# A minibinder interface on a Curtobacterium transcriptional repressor

The binder covers a mostly helical surface of a transcriptional repressor from Curtobacterium. A tyrosine, a histidine and neighbouring arginines form the middle of this patch, with small polar residues on one side and strands joined by a loop on the other. The binder is a three-helix protein of 67 residues.

Target sequence: MATDGSVVHREQRRHTDCVLAALREVRRATVQELYRSLRGAGDPISLSTVYREVHRLVAVGRVREVVLPGEAVYLLPGDDLFVCDQCGRIEEVPLRRLAVIQDADFFAQAEALTVHGRCADCDR

Starting binder sequence: QKNSSLAEEDAKKIIEYYQKQLKEDPKKTKKKIKKDLKELEEDMKEYPPVSSFSKLYEKLKKLLKNN

A model of the two together, with the target as the first chain:
């Protein structure tokens, strides 16, 4: 029984749950990869609906958008990330070891951060 | 330079999909596009700063106008 004024349409809630479940199974996905995954699992969802659901979920903070070379990928919120701008590698990292900021208490209080750079394999 | 072009690429693939569907069944496809536009209007009211919704909205409006 809801005590809040938040109302979710039945069909919108179903698509939201499916998108989140698909992202739990994969580490990251483009909109097209999510679409293929949901269709393969029997969801009759359209590509435009996947696009809208993913971007809505990003807007409310339930999905994270990471910019890679030539594409955007989507993940569930989690730890801080390092992103290689050359090869698109994404790694979960303890940002205190990568940060140039001296205030470790500030860094520990930050929500999930994304740091862009070049990985060791691309920086040789 | 890159953020809007990445959202543009996703929207572009949706338009290409609908262009193919318009050739096969224009009435059914126009109905789907109109439904998408209505839903995008609601999304843009609820999430006004999200540029990906407005970009897809404008592309779908143009597609519908041309067909």
């Amino acid at each position: 029984m809801a005590t809040d004024g938040s109302v979710v349409h039945r069909e919108q809630r179903r698509h939201t749950d499916c998108v989140l479940a698909a992202l739990r199974e994969v580490r990251r996905a483009t909109v097209q990869e999510l679409y293929r995954s949901l269709r393969g699992a029997g969801d009759p969802i359209s590509l435009s609906t996947v696009y809208r659901e993913v971007h809505r979920l990003v807007a409310v903070g339930r999905v994270r958008e990471v910019v890679l070379p030539g594409e955007a990928v989507y993940l569930l919120p989690g730890d801080d990330l390092f992103v290689c701008d050359q090869c698109g590698r994404i790694e979960e990292v303890p940002l205190r070891r990568l940060a140039v900021i001296q205030d470790a208490d500030f860094f520990a209080q930050a929500e999930a951060l994304t740091v862009h750079g070049r990985c060791a394999d691309c920086d040789r | 330079q890159k953020n809007s072009s990445l959202a543009e690429e996703d929207a572009k693939k949706i338009i290409e999909y609908y262009q193919k569907q318009l050739k096969e069944d224009p009435k059914k496809t126009k109905k789907k596009i109109k439904k998408d536009l209505k839903e995008l209007e609601e999304d843009m009211k609820e999430y006004p700063p999200v540029s990906s919704f407005s970009k897809l909205y404008e592309k779908l409006k143009k597609l519908l106008k041309n067909n």

All structures and outcomes here are computed predictions, and no binding has been measured. Each candidate is built from, and compared with, the best design so far, called the template. Changes are always in the binder.

## Helices 1 and 3 around target Tyr51

Asp10Glu leaves predicted binding unchanged. In helix 1, Asp10 rests against target Val31 and Tyr51. The longer glutamate reaches target His55 and Tyr74 with hydrogen bonds, but leaves Val31 and approaches the target's negatively charged Glu65. Binder Lys13 also loses touch with target Gln32. Gains and losses may cancel, and the template keeps aspartate.

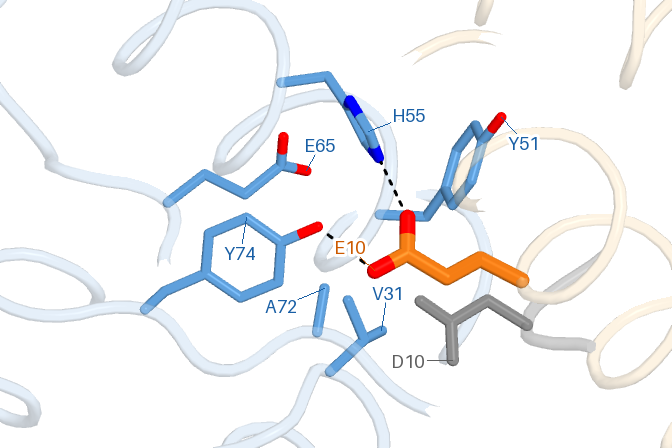
Asp10Glu, with the old side chain in gray, the new one in orange, and target residues including Val31, Tyr51, His55, Glu65 and Tyr74 in blue. Each close-up shows one of several predicted models, with close polar atoms joined by dashes; some don't hold up in repeat predictions, and the text doesn't count them.

Asp10Tyr/Phe53Trp is predicted to weaken binding. In the template, Asp10 meets target Val31 and Tyr51, while Phe53 of helix 3 lies against target Arg52, His55 and Arg56. The candidate has no reliable placement on the target. Either larger side chain could crowd the interface, but their effects cannot be separated here, and neither is kept.

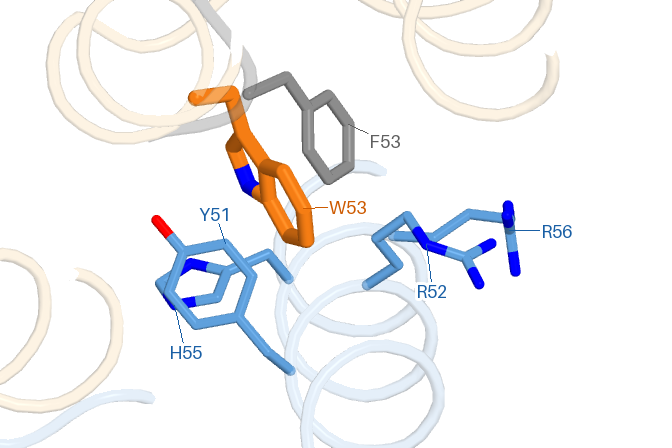
Phe53Trp, overlaid on the template's pose beside target Tyr51, Arg52, His55 and Arg56.

Ile14Lys ranks worse. Ile14, on helix 1, gives target Leu47, Ser48 and Tyr51 a branched, nonpolar surface to lean on. With lysine, the bound arrangement is uncertain. A likely reason is the cost of partly burying a charge with no acidic partner among those residues, and isoleucine stays.

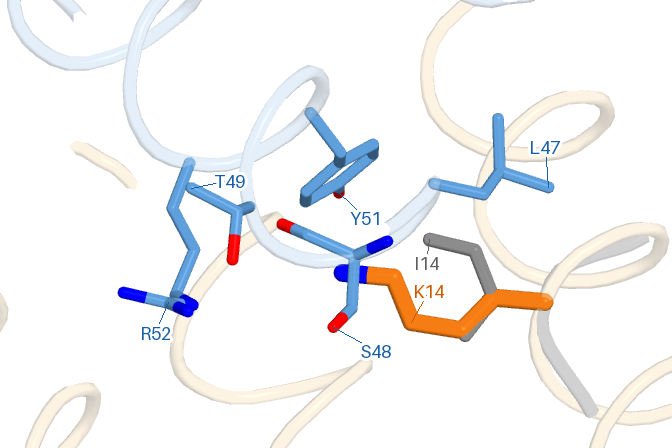
Ile14Lys, superimposed on the template's pose near target Leu47, Ser48 and Tyr51.

With Asp10Tyr alone, predicted binding is reduced. The aspartate's contacts with target Val31 and Tyr51 give way to a poorly defined complex, perhaps because a bulky, uncharged ring does not suit this space. The tyrosine is thus unfavorable even without binder Trp53, whose own effect remains unknown. The change is dropped.

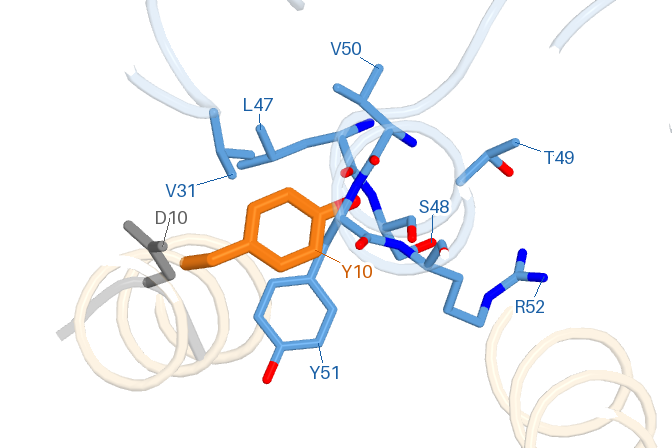
Asp10Tyr, placed in the template's pose among target Val31, Leu47, Ser48 and Tyr51.

## Helix 2 and target Ser48

The modelled interface deteriorates with Asp36Leu. Asp36, on helix 2, forms a hydrogen bond with target Ser48, which a leucine side chain cannot do. The candidate is not placed with confidence, so the loss of that polar partner is only an inferred cause.

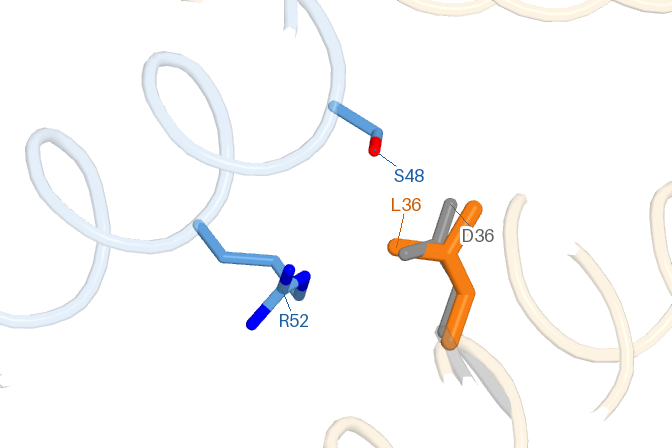
Asp36Leu, overlaid on the template's pose next to target Ser48 and Arg52.

Asp36Tyr is expected to give a weaker binder, and it yields no dependable contacts. Tyrosine can form hydrogen bonds, but its hydroxyl sits at the end of a long, rigid ring and probably cannot meet target Ser48 as aspartate does. The template retains Asp36.

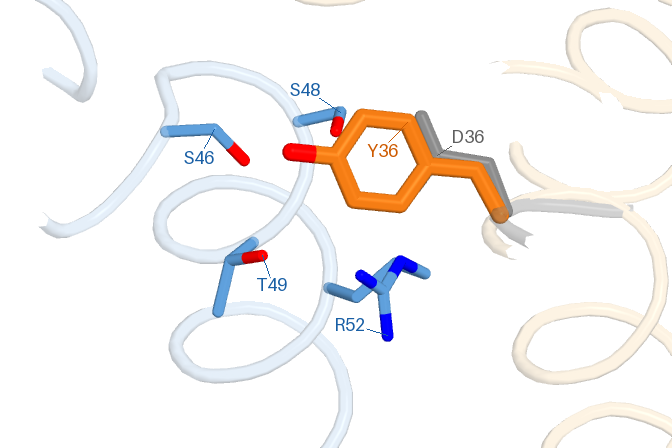
Asp36Tyr, shown in the template's pose with target Ser46, Ser48, Thr49 and Arg52.

## The binder's loop and helix 3

Val50Gly ranks about level with the template. Val50, in the loop before helix 3, only grazes target Ala59, and glycine makes no consistent contact. Elsewhere, binder Asp10 gains hydrogen bonds to target His55 and Tyr74, and binder Tyr17 meets target Leu47. In exchange, binder Leu6 leaves target Gly70 and Glu71, and binder Tyr47 leaves target Arg56. The contacts appear to shift without net benefit, and the change is not carried forward.

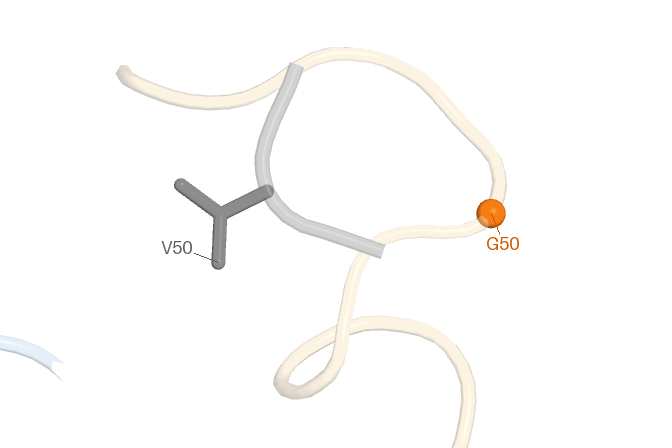
Val50Gly, with the earlier binder laid onto the candidate's pose and no target residue near enough to draw.

Leu56Met is predicted to weaken binding. Leu56 of helix 3 sits against target Tyr51, whereas the methionine candidate has no trustworthy bound position. Both side chains are hydrophobic, which suggests that leucine's branched shape or lower flexibility matters here. Leucine remains.

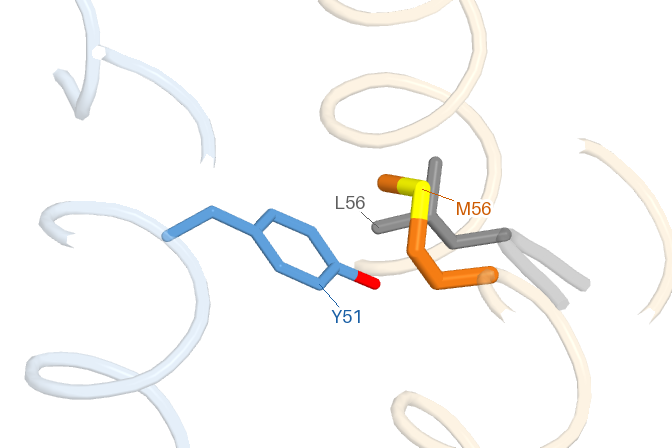
Leu56Met beside target Tyr51.

## The target's strands and the adjoining helical face

The modelled interface improves with Leu6Phe. Near the start of helix 1, Leu6 touches target Gly70 and Glu71. Phenylalanine keeps those contacts and extends to Val67 and Ala72 in the target's strands. Its broad ring plausibly covers this nonpolar patch more fully, and the candidate becomes the template.

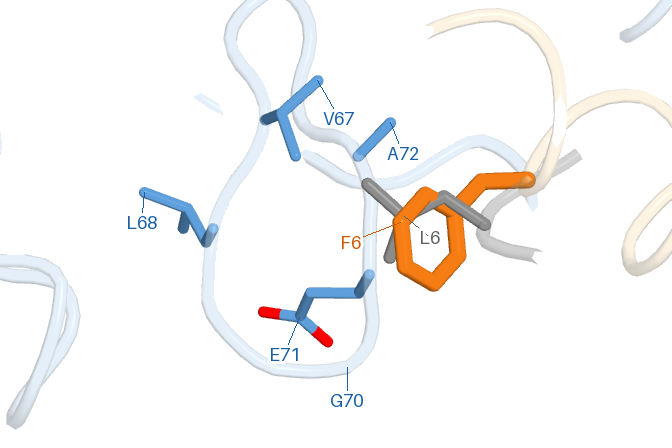
Leu6Phe with target Val67, Leu68, Gly70, Glu71 and Ala72.

Ala7Gly ranks worse than this new template and is set aside. Ala7, on helix 1, has a backbone hydrogen bond with target Tyr51, and the glycine candidate cannot be positioned reliably. Glycine has the same backbone groups, so that contact alone does not explain the result. Its flexibility may loosen the helix.

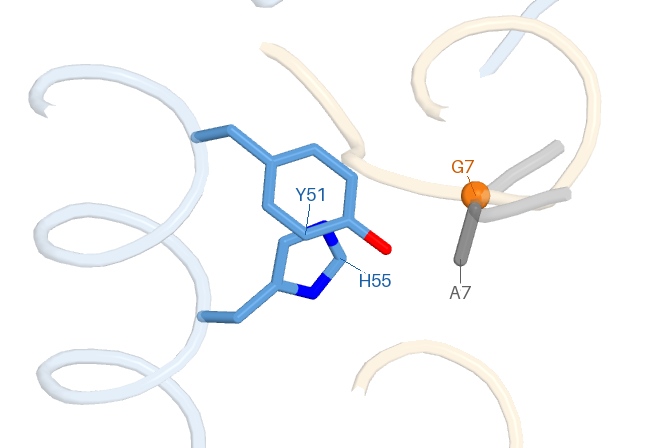
Ala7Gly, superimposed on the template's pose near target Tyr51 and His55.

For Asp36Gln/Ser52Phe, predicted binding is reduced. In this template, Asp36 has a hydrogen bond to target Ser48 and a salt bridge to target Arg52. Binder Ser52, on helix 3, nestles against target Tyr51 and His55, with a backbone hydrogen bond to the former and a hydrogen bond to the latter. The candidate's contacts are unresolved. A phenyl ring may not fit the serine's close, polar site, but neither change is isolated and the pair is dropped.

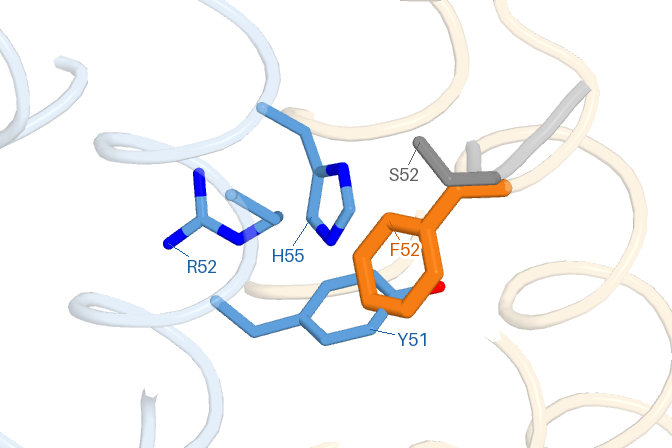
Ser52Phe, placed in the template's pose against target Tyr51, Arg52 and His55.

Phe6Ile/Lys35Glu leaves predicted binding about the same. Isoleucine touches only target Glu71, giving up the ring's contacts with target Val67, Gly70 and Ala72. Binder position 35, on helix 2, has no persistent partner as either lysine or glutamate. The contacts do not account for the level result: the ring's wider coverage may be dispensable, or the changes may offset each other. The template keeps Phe6 and Lys35.

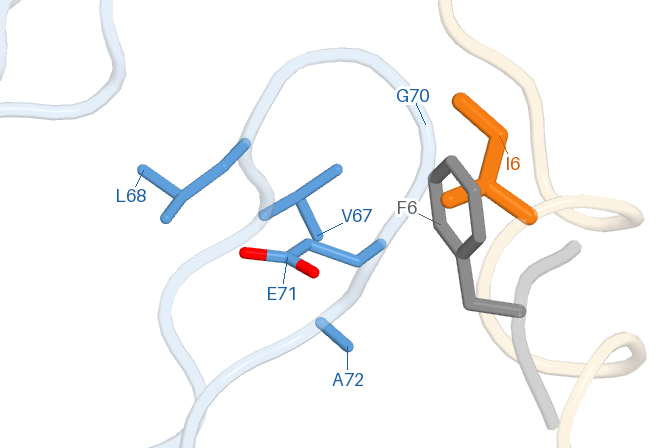
Phe6Ile beside target Val67, Leu68, Gly70, Glu71 and Ala72.

Asp10Glu, now made alongside binder Phe6, is predicted to strengthen binding greatly. Glutamate preserves the aspartate's contacts with target Val31 and Tyr51, settles against target Tyr74, and forms hydrogen bonds to both Tyr74 and target His55. Those bonds also form when the change is made in the starting design, but here Val31 is retained and no close approach to target Glu65 appears. The backgrounds differ only at position 6, so Phe6 may seat helix 1 in a way that suits the longer side chain. Glu10 joins the template.

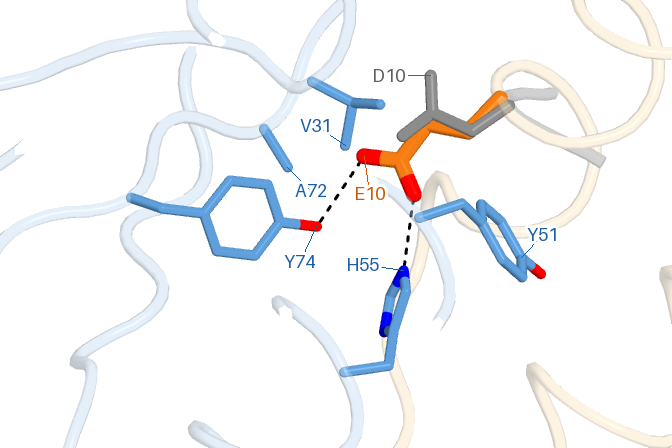
Asp10Glu among target Val31, Tyr51, His55, Ala72 and Tyr74.

## Helices 1 and 2 along the polar rim

Tyr17Glu/Asp36Gln ranks better. Position 17 of helix 1 only brushes target Tyr35, both before and after. Gln36 keeps the hydrogen bond to target Ser48, lies closely against that residue, and adds a hydrogen bond to target Thr49. Binder Tyr18 also comes into contact with Ser48. A longer amide that can both donate and accept hydrogen bonds seems well suited to these hydroxyl-bearing residues, although neither change is tested alone. Both are carried forward.

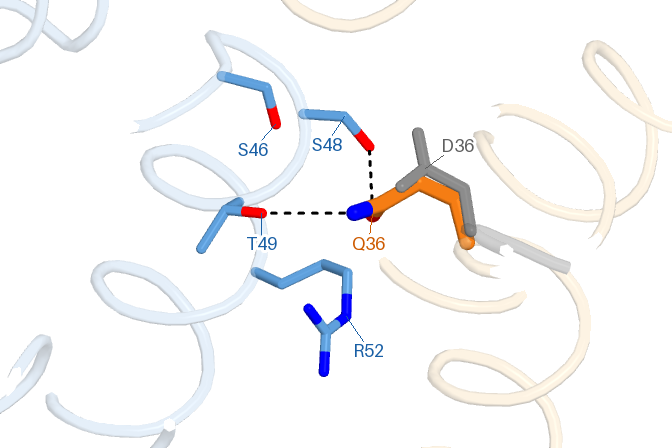
Asp36Gln with target Ser46, Ser48, Thr49 and Arg52.

With Lys13Ala/Tyr18Leu, the modelled interface deteriorates sharply. On the template's helix 1, Lys13 lies along target Gln32 and Tyr18 meets target Ser48. The candidate has no well-defined bound arrangement. The shorter side chains may fail to reach their partners, though the share due to each is unknown, and neither is adopted.

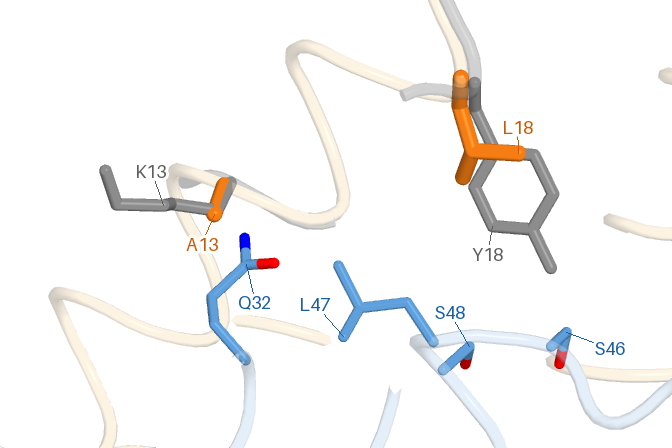
Lys13Ala/Tyr18Leu, overlaid on the template's pose near target Gln32, Ser46, Leu47 and Ser48.

Lys35Glu on its own is expected to give a far weaker binder and is not kept. Lys35 has no stable target contact and the candidate's placement is uncertain, so direct contacts offer no explanation. Reversing the charge might repel nearby target Glu11 or unsettle helix 2. Any such effect must depend on context, since the same change is tolerated together with Phe6Ile in an earlier template.

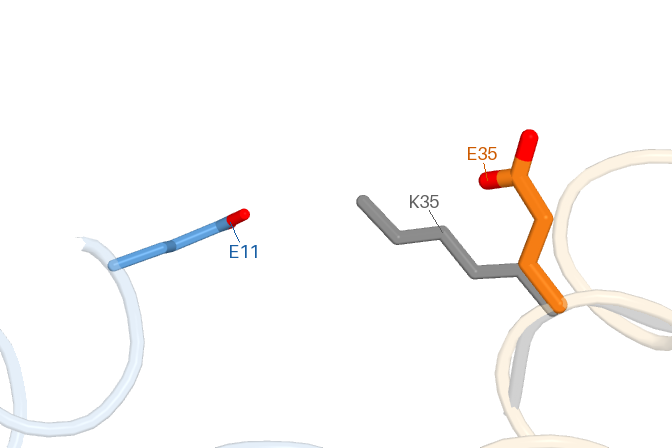
Lys35Glu, shown in the template's pose with target Glu11.

## The whole interface

The best design carries Leu6Phe/Asp10Glu/Tyr17Glu/Asp36Gln. It ranks far better than the starting binder, and its interface is predicted with confidence.

Final binder sequence: QKNSSFAEEEAKKIIEEYQKQLKEDPKKTKKKIKKQLKELEEDMKEYPPVSSFSKLYEKLKKLLKNN

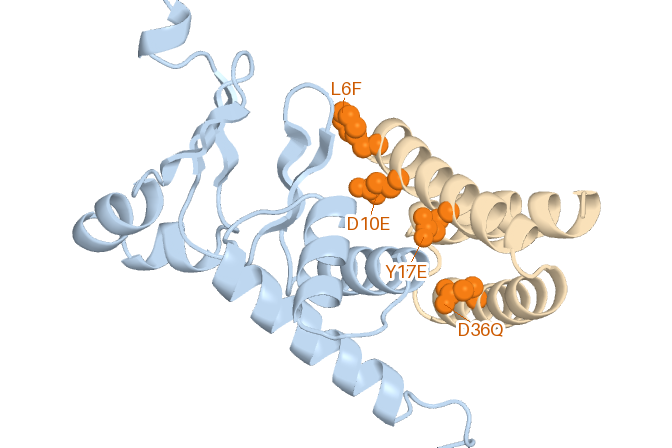
The final complex, with the target in pale blue, the binder in pale orange, and the side chains that differ from the start as orange spheres.

The predictions favor a binder that surrounds target Tyr51 with compact side chains: nonpolar Ala11, Ile14 and Leu56, and the small, polar Ser52. Next to this core, binder Leu40, Tyr47 and Phe53 cover the target helix from Arg52 to Val60, while binder Glu39 and Asp43 form salt bridges with target Arg52.

Toward the target's strands, the favored pairing is an aromatic ring at binder position 6 and a glutamate at 10, long enough to reach target His55 and Tyr74. At the rim around target Ser48, the predictions prefer a hydrogen-bonding Gln36, tested successfully only with Glu17, and retention of binder Lys13, Tyr18 and Lys35.

They disfavor tyrosine at binder position 10, leucine or tyrosine at 36, lysine at 14, glycine at 7 and methionine at 56. Glutamate at 35 is also best avoided in the final background, and a large ring at 52 is suspect. Because one change can rank very differently between templates, each preference is best rechecked when the rest of the binder changes.